User: The target is the photolyase/cryptochrome alpha/beta domain of mouse Cryptochrome-2: ASSVHWFRKGLRLHDNPALLAAVRGARCVRCVYILDPWFAASSSVGINRWRFLLQSLEDLDTSLRKLNSRLFVVRGQPADVFPRLFKEWGVTRLTFEYDSEPFGKERDAAIMKMAKEAGVEVVTENSHTL

The starting design is a 70-residue minibinder: LSEREHREAREFAEKLLKRTRRAYRKTGIASHKRYVRQFERILAKSDWAALQRLLNENPELAIIFIVYSQ

Where does it sit?

Reply: Its helices 1, 3 and 4 cover a target helix that offers hydrophobic Ile47, Trp50, Leu54 and Leu57 beside charged Arg51, Glu58 and Asp61. The target's loop around Val45 and its strand residues Leu35, Val73 and Arg75 extend the site. All the structures and binding effects here, however believable, are computed rather than measured.

User: Each round is compared with the working design, the best so far. Does the swap Q52L make the starting binder hold the target more tightly?

Reply: No, predicted binding is weaker, so the swap is dropped. Gln52, in binder helix 3, lies against target Val45, Gly46 and Ile47. Leucine loses Val45, and binder Asn56 loses its hydrogen bond to that residue's backbone. Glutamine may fit this loop better.

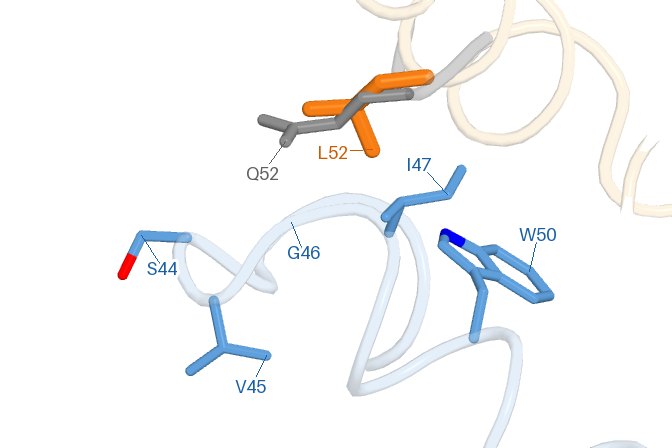
Q52L near target Val45, Gly46 and Ile47, with the old side chain gray, the new one orange and target residues blue. These views use one predicted model apiece and draw its polar contacts as dashes; the text counts only contacts that most of the models share.

User: Does F12L disrupt association with the target?

Reply: No, modelled association is about the same, and Phe12 stays. From binder helix 1, its ring touches target Ile47, Trp50, Arg51 and Leu54, whereas leucine reaches only Arg51. New packing by binder Asn56 and Pro59 may offset the loss.

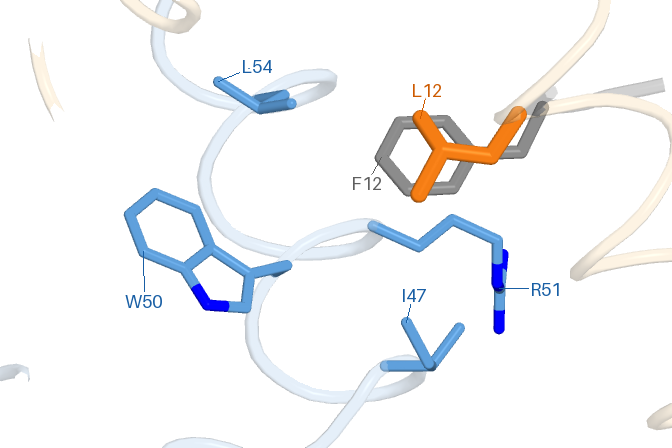
F12L beside target Ile47, Trp50, Arg51 and Leu54.

User: Is binding impaired by E8L, F12L and Q70N together?

Reply: No, it's predicted to be preserved, though without a gain none is kept. Binder Leu8 gives up glutamate's salt bridge to target Arg51 but still rests against it, as does the smaller Leu12. At binder loop position 70, neither amide makes a lasting contact.

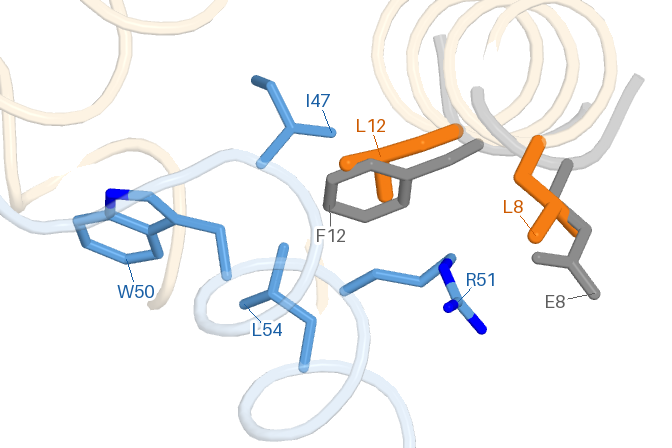
F12L and E8L with target Ile47, Trp50, Arg51 and Leu54.

User: Does a variant with E8T, W48F and I66W bind more tightly?

Reply: No, computed binding is far weaker, and it is set aside. Binder Thr8 loses the salt bridge to target Arg51, while position 48 only grazes target Ile47 either way. In binder helix 4, Trp66 keeps isoleucine's partners and adds target Leu71, but neighbouring Phe65 leaves target Glu58. The large indole might strain the fit, though no swap can be blamed alone.

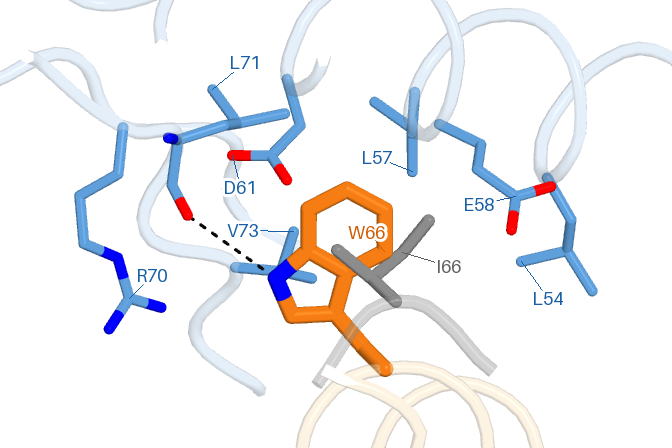
I66W among target Leu57, Glu58, Asp61, Leu71 and Val73.

User: Does I66V disrupt association?

Reply: No, association is expected to be unaffected, so the working design stands. Valine, a carbon shorter, lets go of target Glu58 but still meets Leu57, Asp61 and Val73. A small branched side chain seems sufficient here.

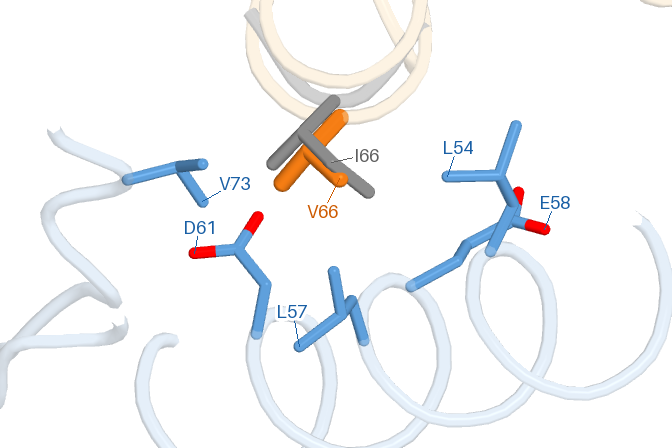
I66V facing target Leu57, Glu58, Asp61 and Val73.

User: Is binding impaired by combining E8L, R19Y and I66V?

Reply: Not at all; it's predicted to be enhanced, and all three enter the working design. In binder helix 1, Tyr19 replaces arginine's salt bridge to target Glu58 with a hydrogen bond and packing. Binder Leu8 touches target Arg51 without a salt bridge, and Val66 sits as in the previous round. Binder Ser69 and Gln70 also reach target Glu58 and Thr62, respectively. Tyrosine offers both a ring and a hydroxyl, but its share of the gain isn't isolated.

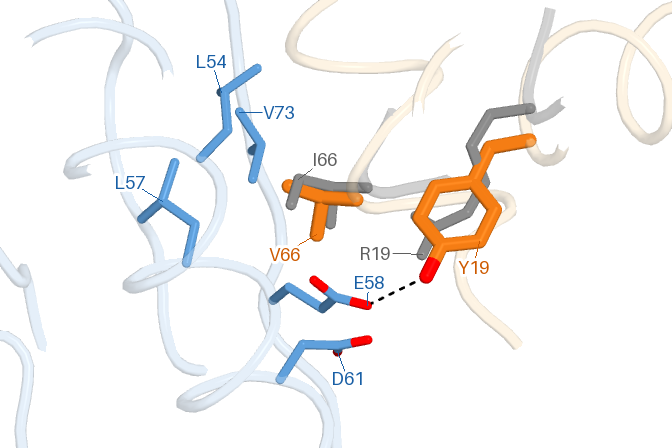
I66V and R19Y around target Leu57, Glu58, Asp61 and Val73.

User: Does adding A9N tighten binding?

Reply: Yes, slightly, in the prediction, and it is carried forward. Ala9, in binder helix 1, hardly reaches target Ile47. The longer asparagine settles against it, as does binder Phe12, so fuller cover of that hydrophobic side chain may be what helps.

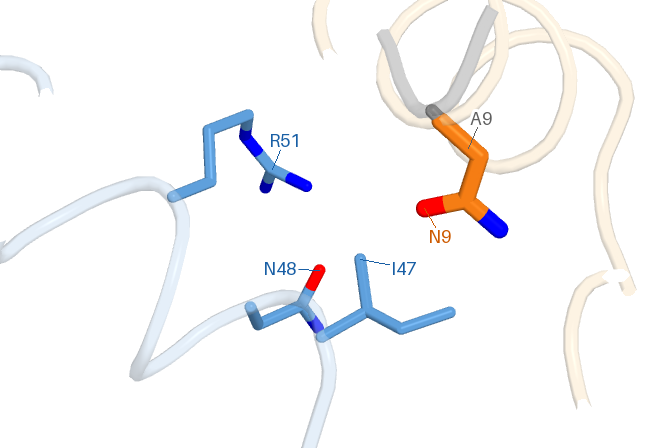
A9N next to target Ile47, Asn48 and Arg51.

User: Does Q52L disrupt association in this working design?

Reply: No, computed association is essentially unaffected, and Gln52 stays. Leucine again loses target Val45, and binder Asn56 again loses its backbone hydrogen bond there. This time binder Gln70 gains a hydrogen bond to target Arg65, which may compensate.

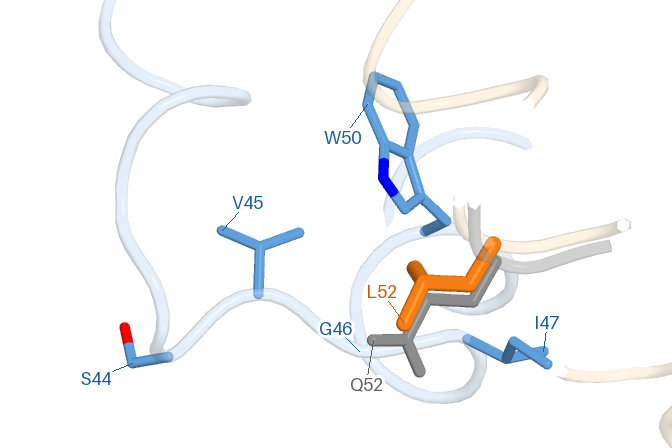
Q52L alongside target Ser44, Val45, Gly46 and Ile47.

User: Is binding impaired by F65W?

Reply: No, modelled binding is preserved, but the swap isn't adopted. Phe65, in binder helix 4, lies on target Leu54 and Glu58. Tryptophan hydrogen-bonds to Glu58 and the Leu54 backbone, while binder Lys15 and Tyr19 lose their hold on Glu58. It looks like an even trade.

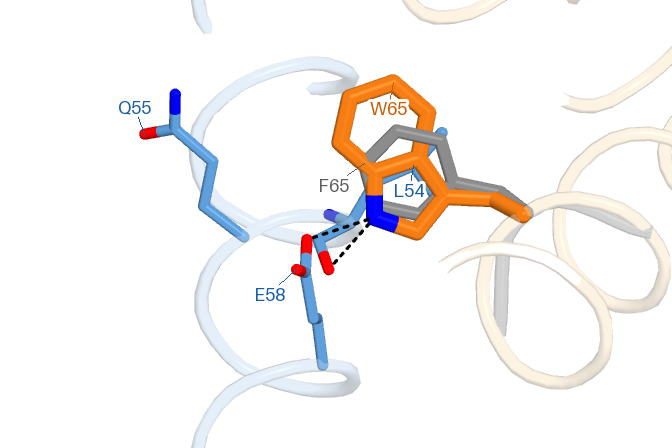
F65W by target Leu54, Gln55 and Glu58.

User: Does the variant with K15V, A62Y and I63Y bind more tightly?

Reply: No, predicted binding is much weaker, and all three are discarded. Binder Val15 forfeits lysine's salt bridge to target Glu58. In binder helix 4, Tyr62 exchanges alanine's contact with target Leu54 for Leu35, Asp36, Ala40 and Trp50. Binder Tyr63 leans on target Leu35 and Arg75, where isoleucine only skimmed the surface. Meanwhile binder Gln52 leaves target Val45 and Gly46, so the added bulk may shift the binder, though the swaps' effects can't be separated.

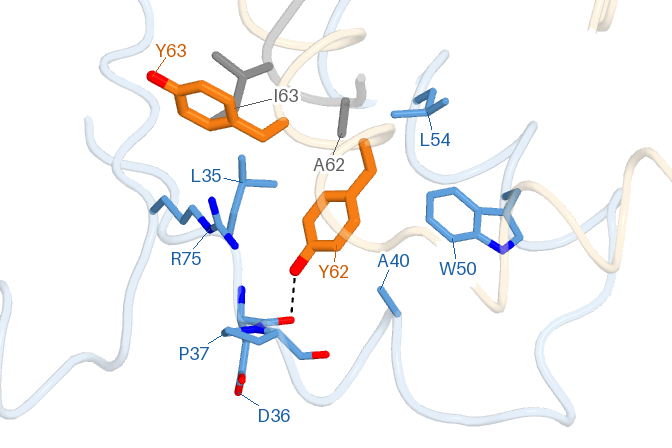
A62Y and I63Y with target Leu35, Ala40, Trp50, Leu54 and Arg75.

User: Do P59Y, V66M and Q70Y disrupt association?

Reply: No, predicted association hardly changes, and none is retained. Binder Tyr59 trades proline's contact with target Ala40 for Leu35, Pro37 and a hydrogen bond to Arg75. Binder Met66 touches target Glu58 in place of Asp61, and Tyr70 rests on target Arg65 as glutamine did. The larger side chains bring no evident advantage.

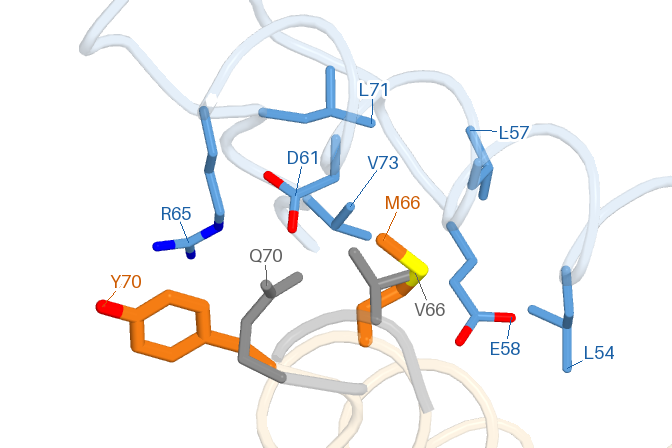
V66M and Q70Y near target Leu57, Glu58, Arg65 and Val73.

User: Is binding impaired by L8A, W48I and A62W?

Reply: Yes, the prediction is severely impaired binding, so the working design is unchanged. Beforehand, binder Leu8 meets target Arg51, Trp48 brushes target Ile47, and Ala62 sits against target Leu54. The variant can't be placed reliably, so no new contacts explain the result. Crowding at binder position 62 is one possibility.

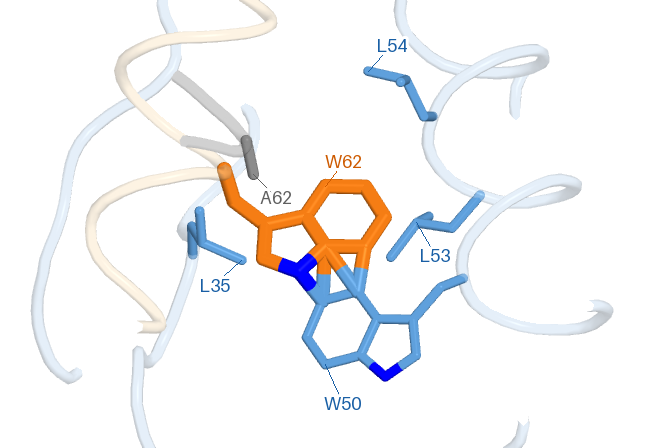
A62W amid target Leu35, Trp50, Leu53 and Leu54.

User: Does the F65Y variant bind more tightly?

Reply: No, computed binding is essentially unchanged, and Phe65 remains. Tyrosine keeps the ring against target Leu54 and Glu58 and adds a hydrogen bond to Glu58. That bond may only repay the cost of taking polar groups out of water.

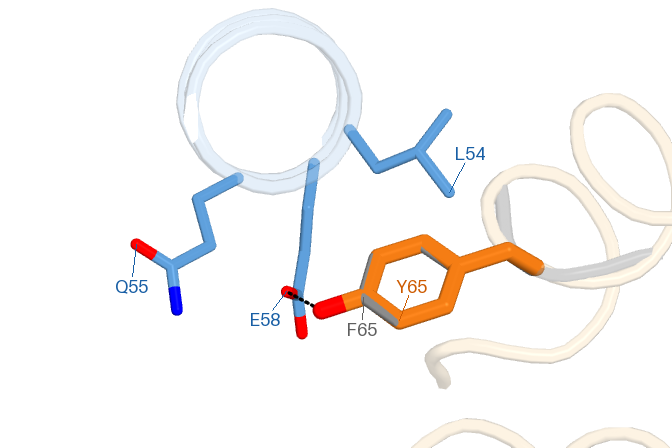
F65Y beside target Leu54, Gln55 and Glu58.

User: Does K15R disrupt association?

Reply: No, it's modelled as unaffected, and Lys15 remains. Both side chains form a salt bridge from binder helix 1 to target Glu58, suggesting that either positive group serves.

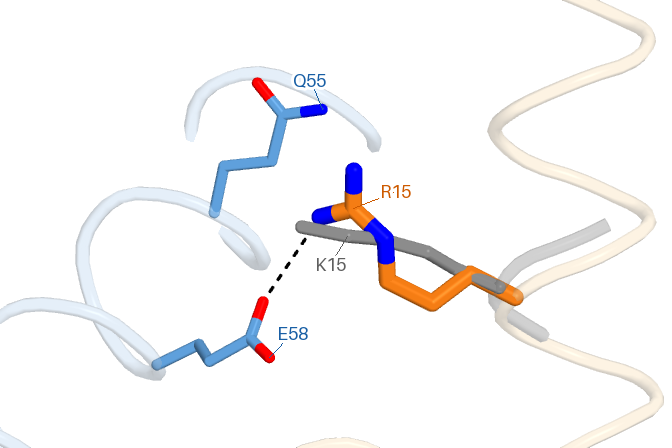
K15R opposite target Gln55 and Glu58.

User: Is binding impaired by F12L in the present working design?

Reply: No, predicted binding is slightly enhanced, and Leu12 is carried forward. As before, leucine keeps target Arg51 and gives up the ring's contacts with Ile47, Trp50 and Leu54. The contacts don't explain this small gain. The swap was neutral in the starting design, so its surroundings may matter.

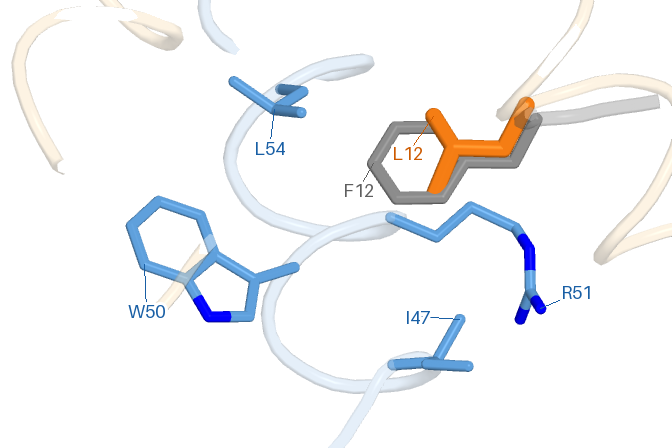
F12L with target Ile47, Trp50, Arg51 and Leu54.

User: Do K15R, N56H and A62Y together give tighter binding?

Reply: No, expected binding is far weaker, and they are dropped. In the working design, binder Lys15 pairs with target Glu58, Asn56 hydrogen-bonds to target Val45 and Trp50, and Ala62 makes only glancing contact. The variant has no dependable modelled arrangement to compare. K15R was neutral alone, which points tentatively to the other swaps.

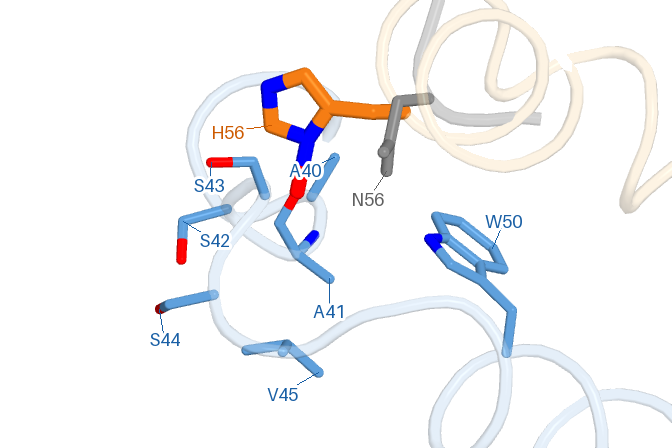
N56H near target Ala40, Ser42, Val45 and Trp50.

User: Does going back with L8E disrupt association?

Reply: No, predicted association is unaffected, and Leu8 stays. Where leucine simply touches target Arg51, glutamate restores the salt bridge and adds a hydrogen bond through its backbone, while binder Gln70 loses its bond to target Thr62. The charge pair appears optional, perhaps because water competes for it.

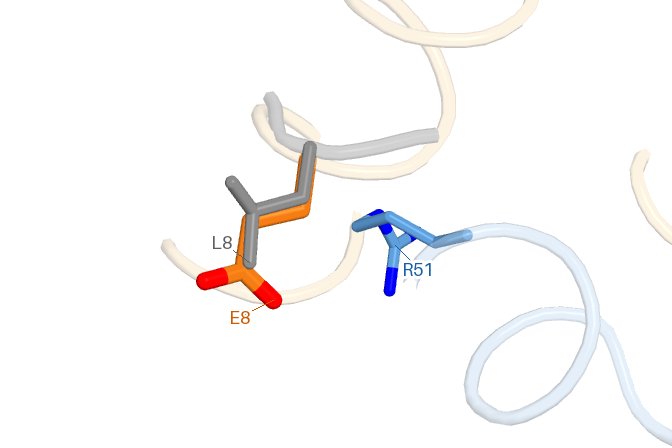
L8E next to target Arg51.

User: Is binding impaired by F65W now that the binder has Leu12?

Reply: No, it's again computed to be preserved, and Phe65 stays. Tryptophan keeps phenylalanine's packing and adds hydrogen bonds to target Glu58 and the Leu54 backbone. However, binder Lys15 and Tyr19 lose their polar bonds to Glu58, suggesting competition for the same carboxylate.

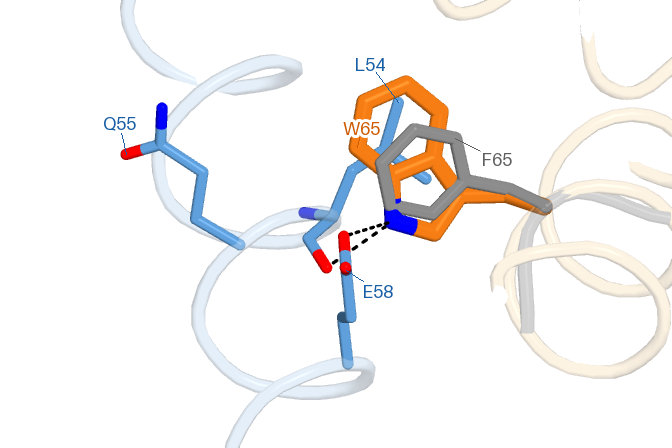
F65W facing target Leu54, Gln55 and Glu58.

User: Does N56H alone make binding tighter?

Reply: No, predicted binding is weaker, so Asn56 is retained. From binder helix 3, asparagine hydrogen-bonds to target Trp50 and the Val45 backbone. Histidine bonds instead to the backbone of target Ala40, Ala41 and Ser42. The compact amide seems to link loop and helix in a way those bonds don't replace.

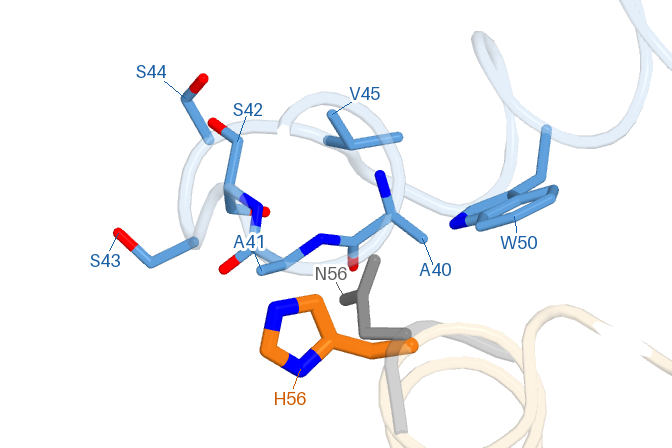
N56H among target Ala40, Ala41, Ser42, Val45 and Trp50.

User: Which design ranks highest overall?

Reply: The working design with E8L, A9N, F12L, R19Y and I66V has a confidently modelled interface and is predicted to bind far better than the start: LSEREHRLNRELAEKLLKYTRRAYRKTGIASHKRYVRQFERILAKSDWAALQRLLNENPELAIIFVVYSQ

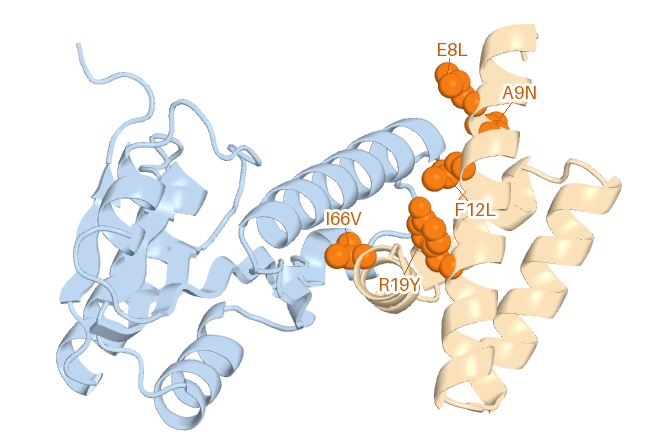
The whole final complex, with the target pale blue, the binder pale orange and side chains that differ from the start as orange spheres.

User: What does this target want from a binder?

Reply: The predictions favor moderately sized side chains over its hydrophobic patch. Binder Asn9 and Leu51 cover target Ile47, binder Leu55 covers target Trp50, and binder Phe65 covers target Leu54. Valine or isoleucine at binder position 66 suits target Leu57 and Val73, and leucines at 8 and 12 suffice beside target Arg51.

At the target's Val45 loop, they favor the binder's amides: Asn56 and, less consistently, Gln52. Around target Glu58, the best design has a positive charge at 15 and tyrosine at 19, although tyrosine's benefit appears only together with E8L and I66V. Extra hydrogen bonds from binder position 65 bring no predicted gain.

The predictions argue against histidine at binder position 56, large rings at 62 and tryptophan at 66. Every variant with such a ring at 62 or 66 fares far worse, though always alongside other swaps, so alanine at 62 and an aliphatic side chain at 66 are the better-supported choices.